# Changing a minibinder against a PadR family regulator

The target is a PadR family transcriptional regulator from Actinomycetota, or possibly one domain of it.

Target sequence: MSLRHAALGLLSQEPGSGYDLLKRFKLSMDNVWPATQSQLYGELNKLAAAGLIKASDTGPRGRKEYAITDAGRAELNRWITSPQEDPPIRNAALLRVFLLGHLPPGQARKYLESLLSLAEEEHAHYEQIRDAYDWSDDDDSFFARAVLEQGLRWTRHEIEWATWVIERLDRRGIRRSD

Starting binder sequence: MTVEEALEALIDYLDGQGGKYPRERRDAVFVLGVWASPLVTEEKRRKYLDEALAKFAEVDDPEFQRLAGLIREAAA

Structure prediction before any mutation:
Amino acid sequence: MSLRHAALGLLSQEPGSGYDLLKRFKLSMDNVWPATQSQLYGELNKLAAAGLIKASDTGPRGRKEYAITDAGRAELNRWITSPQEDPPIRNAALLRVFLLGHLPPGQARKYLESLLSLAEEEHAHYEQIRDAYDWSDDDDSFFARAVLEQGLRWTRHEIEWATWVIERLDRRGIRRSD
Amino acid sequence: MTVEEALEALIDYLDGQGGKYPRERRDAVFVLGVWASPLVTEEKRRKYLDEALAKFAEVDDPEFQRLAGLIREAAA
């Protein structure tokens, strides 16, 4: 789905091999659209078949070299300005929390603790990315850093929210045991 | 085999495991990006690789350990 547009975006900046794209992808896209190497190469083949990119065998070490076509640029620009194609956001974690009343309080608390632990791990991972790179001030780095900042803020929010629920659940249990 | 190629092989294995090793995949992808990026110092590349390899050593999966061994060999 949007892996095609991630690949078109990177190739619009400069041509490169699948290896070069994977490297740039990890810098720019990992938080938003994680992908395997085989998924990326599969998508590159589809894009070439659709005429959105052009492949050649003239790259270093005999690797295929990819470049975006005019049709590929048109598709990328069309997609960026068409947010109505995005699927609805669904939040399975919130649905599960809504339904926790069907569980004994100890099991509900254990689930909430797992949500907190996952959010803490993800926040630490985003901090690691933030700290690892010397972020430059060019436009691409600016928006890549903005996407990372959303992840940092979202996971911080999740930590605060899950903590609040656990504290309230614990207080409720104390009052009920009175 | 380069460190990058060995990391890619591990990531490909993990993608075939149906999400069984999500933390390890995340760490491998992170280190691949760090190792390949000119925006990361050599000292940091080594630091993050060593941290990931220490965590990888705890995984009870023979194919995982074989692939992690290739990373260690490439980085030696």

Every structure and outcome here is a computer prediction, unconfirmed by experiment.

## 1. V40T

Is the effect of the binder change V40T on affinity positive, negative, or null?

Result: Positive, as predicted.

In a binder loop, V40 rests against the target's Y133. Threonine is about the same size but carries a hydroxyl, and T40 forms a hydrogen bond to the target backbone at A132. A small polar group seems to suit the end of this target helix, where backbone groups can lack partners. This mutant becomes the current lead.

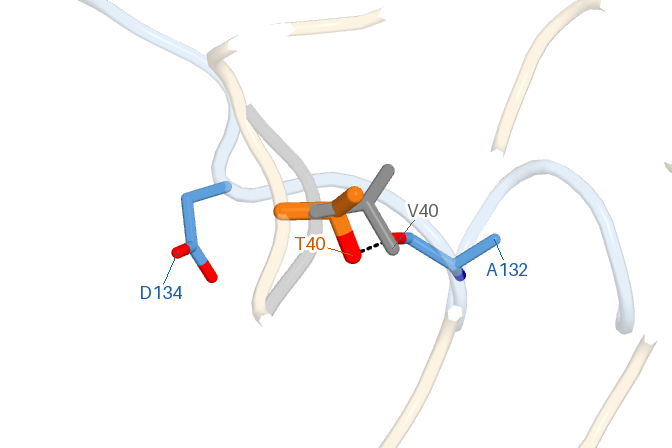
V40T near target A132 and D134, with the earlier binder overlaid on the new pose, the old side chain gray, the new one orange and target residues blue. In every panel, a dashed line is a polar contact in that particular model; a bond that most other predictions lack is treated as absent in the text.

## 2. V34L + L39N + K44R

Where does V34L + L39N + K44R belong: stronger binder, weaker binder, or no change?

Result: A stronger binder, by prediction.

In the binder's second helix, L34 keeps valine's contacts with target Y133 and also reaches A132. Loop residue N39 preserves the backbone pairing with target D134. In the third helix, R44 trades lysine's hydrogen bond to the target's D131 backbone for a salt bridge with D134. Any of these could help, and all three are carried into the current lead.

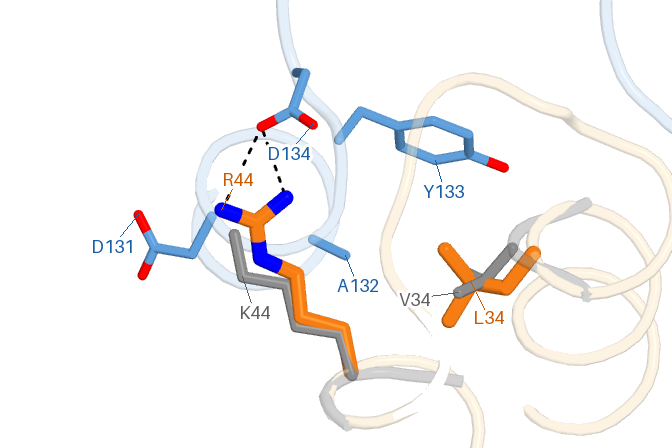
K44R and V34L beside target D131, A132, Y133 and D134.

## 3. L32M + S37T

Is binding to the target worse or better with L32M + S37T?

Result: Neither; predicted binding is about the same.

Methionine lies against target L27 as leucine does, and threonine meets target Y133 as serine does. These conservative swaps appear tolerated, even though binder E8 loses its salt bridge to target K23, and binder G33 and L34 lose backbone hydrogen bonds to Y133. The current lead stays.

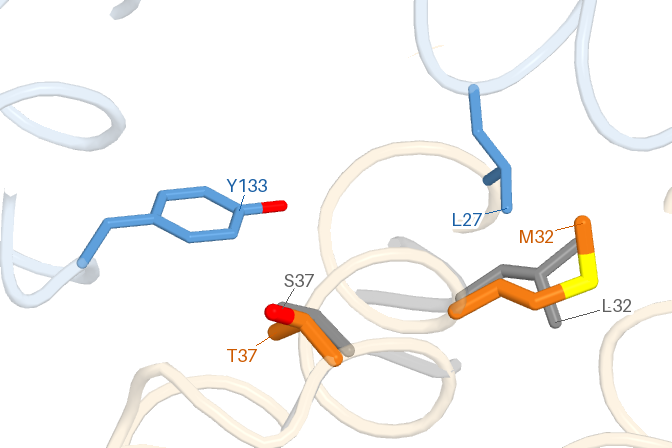
L32M and S37T with target L27 and Y133.

## 4. D12E + R44S + Y48Q

Would you expect D12E + R44S + Y48Q to destabilise the complex?

Result: Yes, the complex is predicted to be less stable.

Despite keeping its charge, position 12 in the binder's first helix loses its salt bridge to target K26. S44 bonds to the target's A132 backbone but gives up the bridge to D134. Q48 replaces the ring's contact with target Q128 and A132 with a hydrogen bond to Q128. Binder L34 and T40 also lose hydrogen bonds. The new polar contacts apparently cannot repay these losses, and the mutant is dropped.

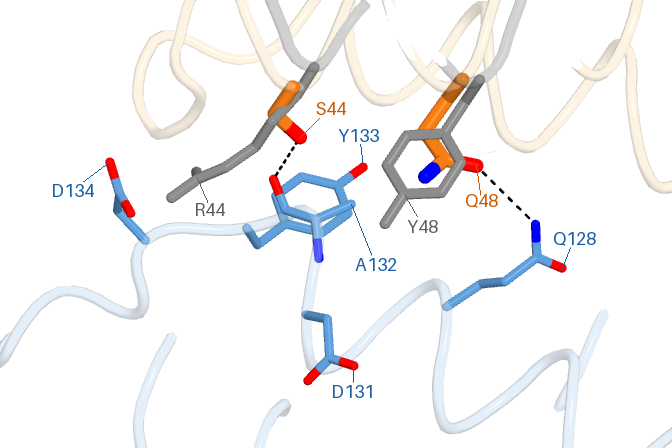
R44S and Y48Q facing target Q128 and D131 through D134.

## 5. F30N + A36M + Y48R

Should we worry that F30N + A36M + Y48R might wreck binding?

Result: Yes, binding is predicted to worsen greatly.

In the current lead, F30 sits against target H125, Q128, I129 and A132, Y48 covers Q128 and A132, and A36 only grazes target K23 and L27. The mutant cannot be placed reliably on the target, so its contacts are unknown. Stripping both aromatic rings from one patch is a plausible cause, though the bulkier M36 may contribute. None of the changes is kept.

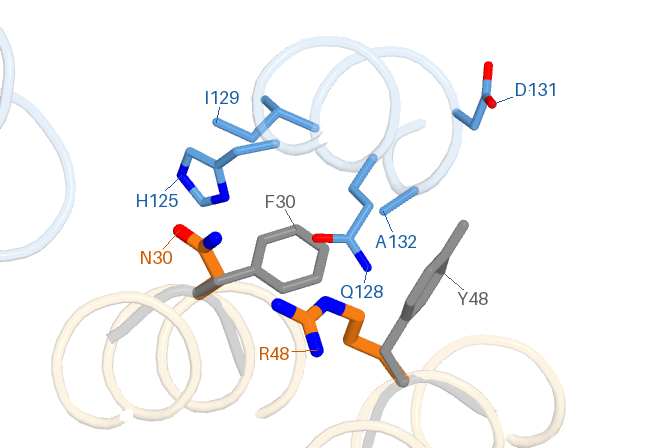
F30N and Y48R overlaid on the earlier design's pose, with target H125, Q128, I129, D131 and A132.

## 6. I11V + S37F

How does binding shift, if at all, with I11V + S37F?

Result: Predicted binding shifts upward.

Position 11 only brushes target K26, before and after. At loop position 37, serine touches target Y133, whereas phenylalanine spans both Y133 and L27. Nearby, binder N39 gains contact with Y133 and a further hydrogen bond to the target's D134 backbone. The ring's added hydrophobic contact is the likelier explanation, although neither change is tested alone. Both join the current lead.

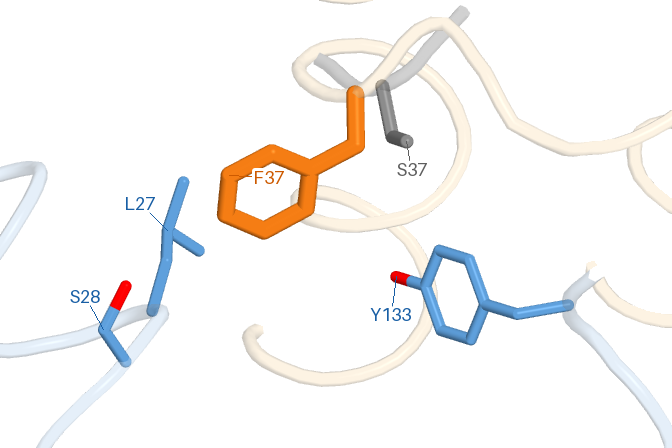
S37F with target L27, S28 and Y133.

## 7. E4D + F30M + R44Y

Does E4D + F30M + R44Y have a positive, negative, or null effect on affinity?

Result: The computed effect is strongly negative.

The shorter D4 loses glutamate's salt bridge to target K23. M30 touches target H125 in place of the Q128, I129 and A132 patch that phenylalanine covers. Y44 leans on target D131 and A132 but has no charge to pair with D134. Hydrogen bonds from binder L34 and T40 vanish too. With losses this scattered, no single change can be blamed. The current lead stands.

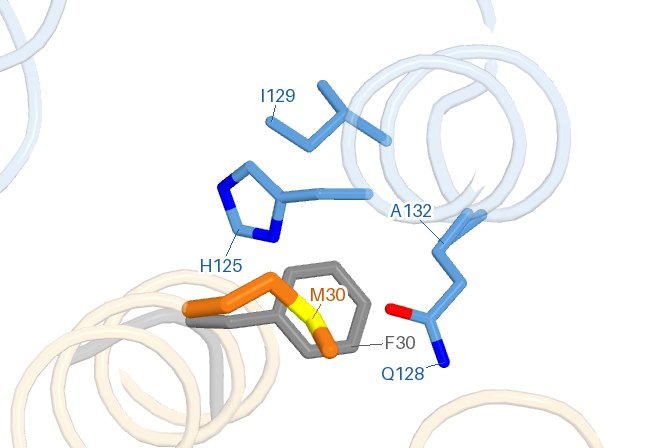
F30M among target H125, Q128, I129 and A132.

## 8. E8A + R44Q

Which bin takes E8A + R44Q: stronger binder, weaker binder, or no change?

Result: A much weaker binder, as modelled.

Binder E8 forms a hydrogen bond with target Y19 and a salt bridge with K23, neither of which alanine can make. Q44 stays against target A132 and bonds to the D131 backbone, but the bridge to D134 is gone, as is binder T40's bond to A132. Losing charge pairs on separate parts of the target probably explains the drop. The mutant is set aside.

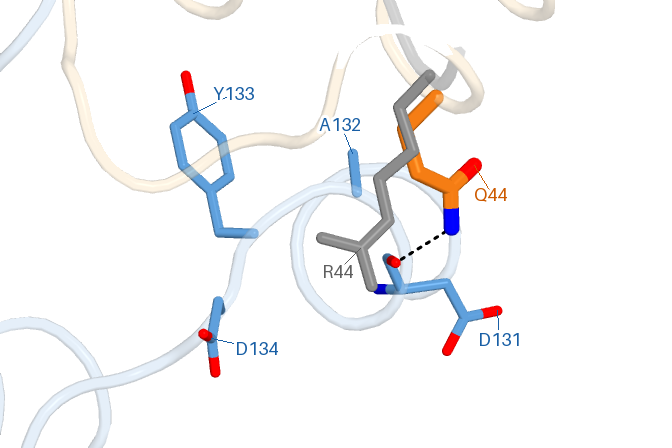
R44Q beside target D131, A132, Y133 and D134.

## 9. L34A

Does L34A make binding worse or better?

Result: Worse, according to the prediction.

Alanine keeps the backbone hydrogen bond to target Y133 but loses leucine's side-chain contact with A132 and Y133. Binder Y48 also slips off target Q128. A lone methyl group may be too little to fill this space, and the current lead keeps leucine.

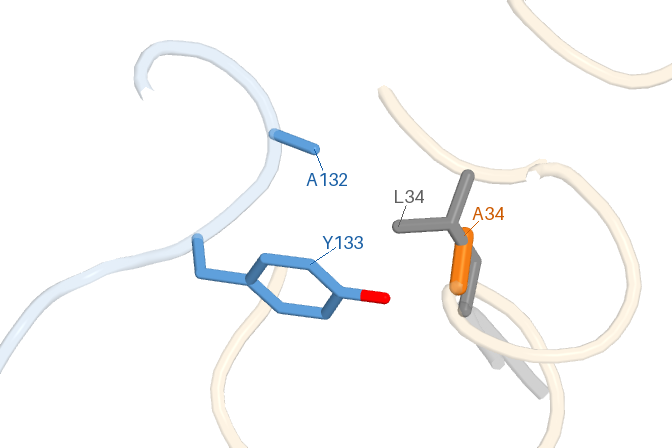
L34A with target A132 and Y133.

## 10. R23Q + R26S

Is R23Q + R26S likely to destabilise the complex?

Result: Yes, the modelled complex is destabilised.

Both arginines project from the binder's second helix. R23 pairs with target E121, while neutral Q23 finds no lasting partner. R26 lies along target H125, which the short S26 hardly reaches. Charge at one position, length at the other, or both seem to matter. The arginines stay.

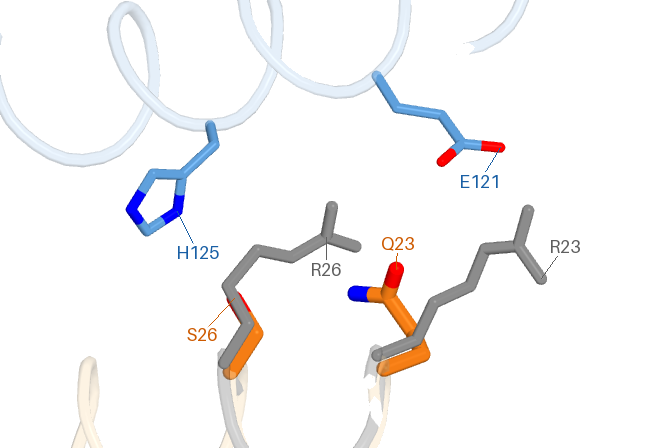
R23Q and R26S opposite target E121 and H125.

## 11. N39L

Is there reason to fear for binding with N39L?

Result: Yes, binding is expected to weaken.

Restoring the starting leucine preserves contact with target Y133 and the backbone pairing with D134. What disappears is the hydrogen bond from asparagine's side chain to the D134 backbone. This single change isolates the value of asparagine in the current lead, and suggests that its amide is the reason. N39 is retained.

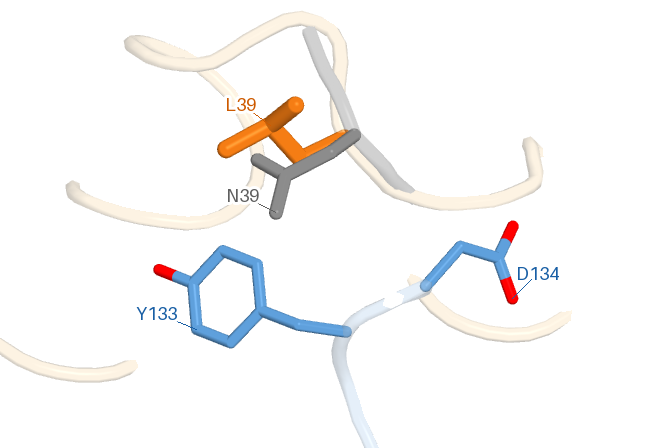
N39L next to target Y133 and D134.

## 12. E8Y + L32Q

Which way, if any, does binding move with E8Y + L32Q?

Result: Computed binding moves downward.

Y8 settles against the target's Y19, L22 and Q37 but forfeits glutamate's hydrogen bond to Y19 and salt bridge to K23. Polar Q32 leaves target L27 and merely skims K26, which also loses its bridge to binder D12. The new ring contacts seem a poor exchange for the lost charge pairs and leucine contact. The current lead is unchanged.

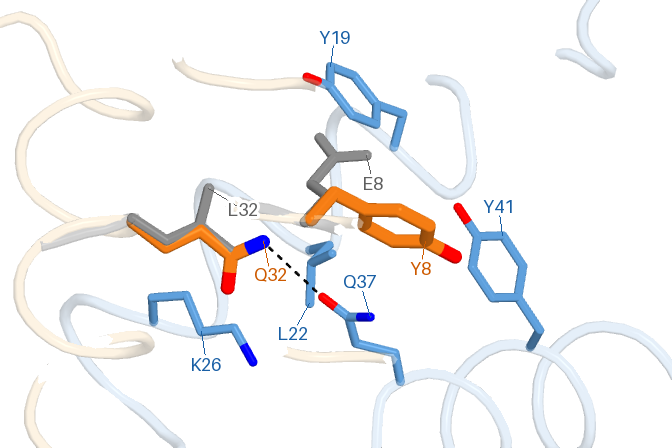
E8Y and L32Q, with the earlier binder overlaid on the new pose, near target Y19, L22, K26, Q37 and Y41.

## 13. E4K + R44Q + Y48Q

Positive, negative, or null: what does E4K + R44Q + Y48Q do to affinity?

Result: The predicted effect is strongly negative.

Reversing the charge at position 4 removes the salt bridge to target K23 and may add repulsion. Q44 still touches target A132 but lacks the bridge to D134, and Q48 offers target Q128 a hydrogen bond in place of an aromatic surface. Binder E8 and T40 lose hydrogen bonds as well. These losses probably add up, and the mutant is discarded.

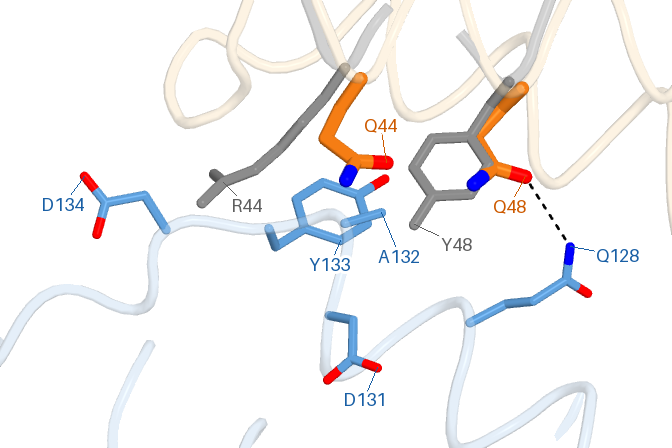
R44Q and Y48Q with target Q128 and D131 through D134.

## 14. L34V

Would you file L34V under stronger binder, weaker binder, or no change?

Result: Essentially no change in predicted binding.

Valine keeps the backbone hydrogen bond to target Y133 but loses the same contacts that alanine does, so those losses do not explain why only alanine suffers. Valine's extra bulk may help, as may a new bond from binder R44 to the target's D131 backbone. The result also hints that V34L contributes little to mutant 2. The current lead keeps L34.

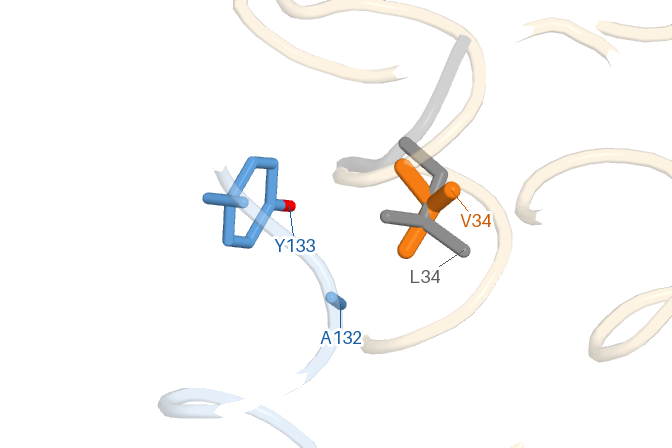
L34V with target A132 and Y133.

## 15. N39H + R44K

With N39H + R44K, is binding better or worse?

Result: It is predicted to be worse.

H39 keeps the backbone pairing with target D134 but loses asparagine's side-chain hydrogen bond and its contact with Y133. K44 preserves both the salt bridge to D134 and the contact with target A132, and adds a bond to the D131 backbone. Together with mutant 11, this points toward position 39, though lysine may have a cost too. Neither change is adopted.

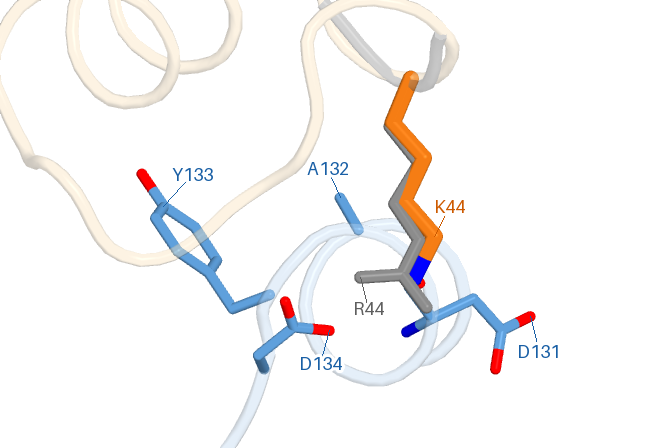
R44K beside target D131, A132, Y133 and D134.

## 16. T40Q

Would you expect T40Q to make the complex less stable?

Result: Yes, the complex is predicted to be far less stable.

Both residues touch target Y133, but the longer glutamine bonds to the target backbone at D134 instead of A132. Binder R44 picks up a bond to the A132 backbone without rescuing the mutant. Polarity alone is evidently insufficient, and threonine's compact shape probably places its hydroxyl where this site can use it. T40 stays.

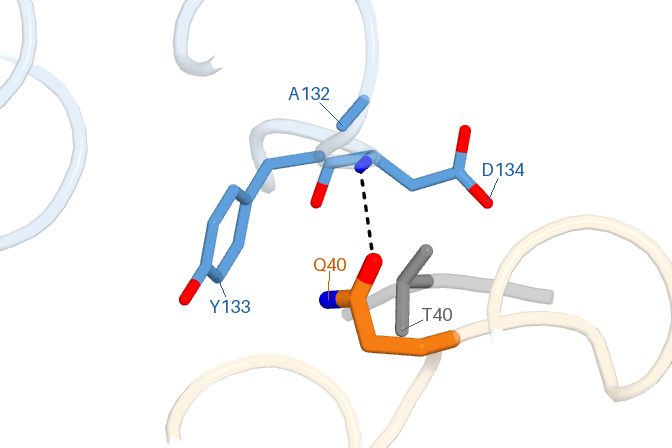
T40Q with target A132, Y133 and D134.

## What this target wants from a binder

The best design is mutant 6, which carries I11V + V34L + S37F + L39N + V40T + K44R. It is predicted to bind far better than the starting binder, with a confidently modelled interface.

Final sequence: MTVEEALEALVDYLDGQGGKYPRERRDAVFVLGLWAFPNTTEERRRKYLDEALAKFAEVDDPEFQRLAGLIREAAA

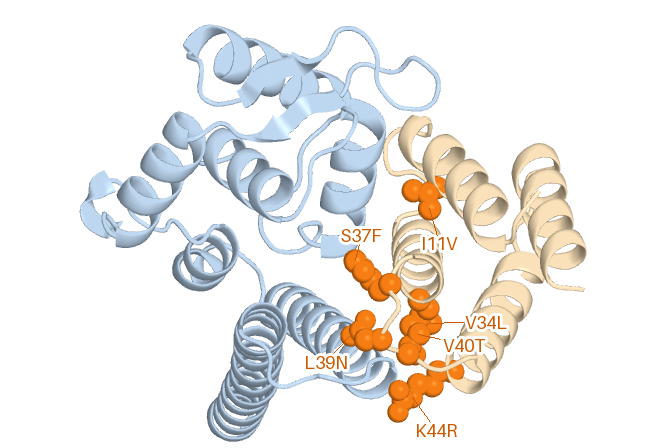
The whole final complex, with the target pale blue, the binder pale orange and side chains that differ from the start as orange spheres.

The predictions favor a close fit around target A132, Y133 and D134. The clearest evidence, from single changes, supports threonine at binder position 40 and asparagine at 39, each hydrogen bonding to the target backbone, and leucine or valine at 34. Arginine at 44, paired with target D134, also appears favorable, though it is only ever changed alongside other residues.

Evidence elsewhere likewise comes from combined changes. It favors aromatic rings at binder positions 30 and 48 against the target helix around Q128 and A132, and hydrophobic F37 and L32 against target L27. Around these contacts it favors complementary charges: binder E4 and E8 with target K23, binder D12 with target K26, and binder R23 with target E121.

The predictions argue against glutamine at binder position 40, leucine at 39 and alanine at 34, and against combinations that strip the aromatic rings or remove the paired charges.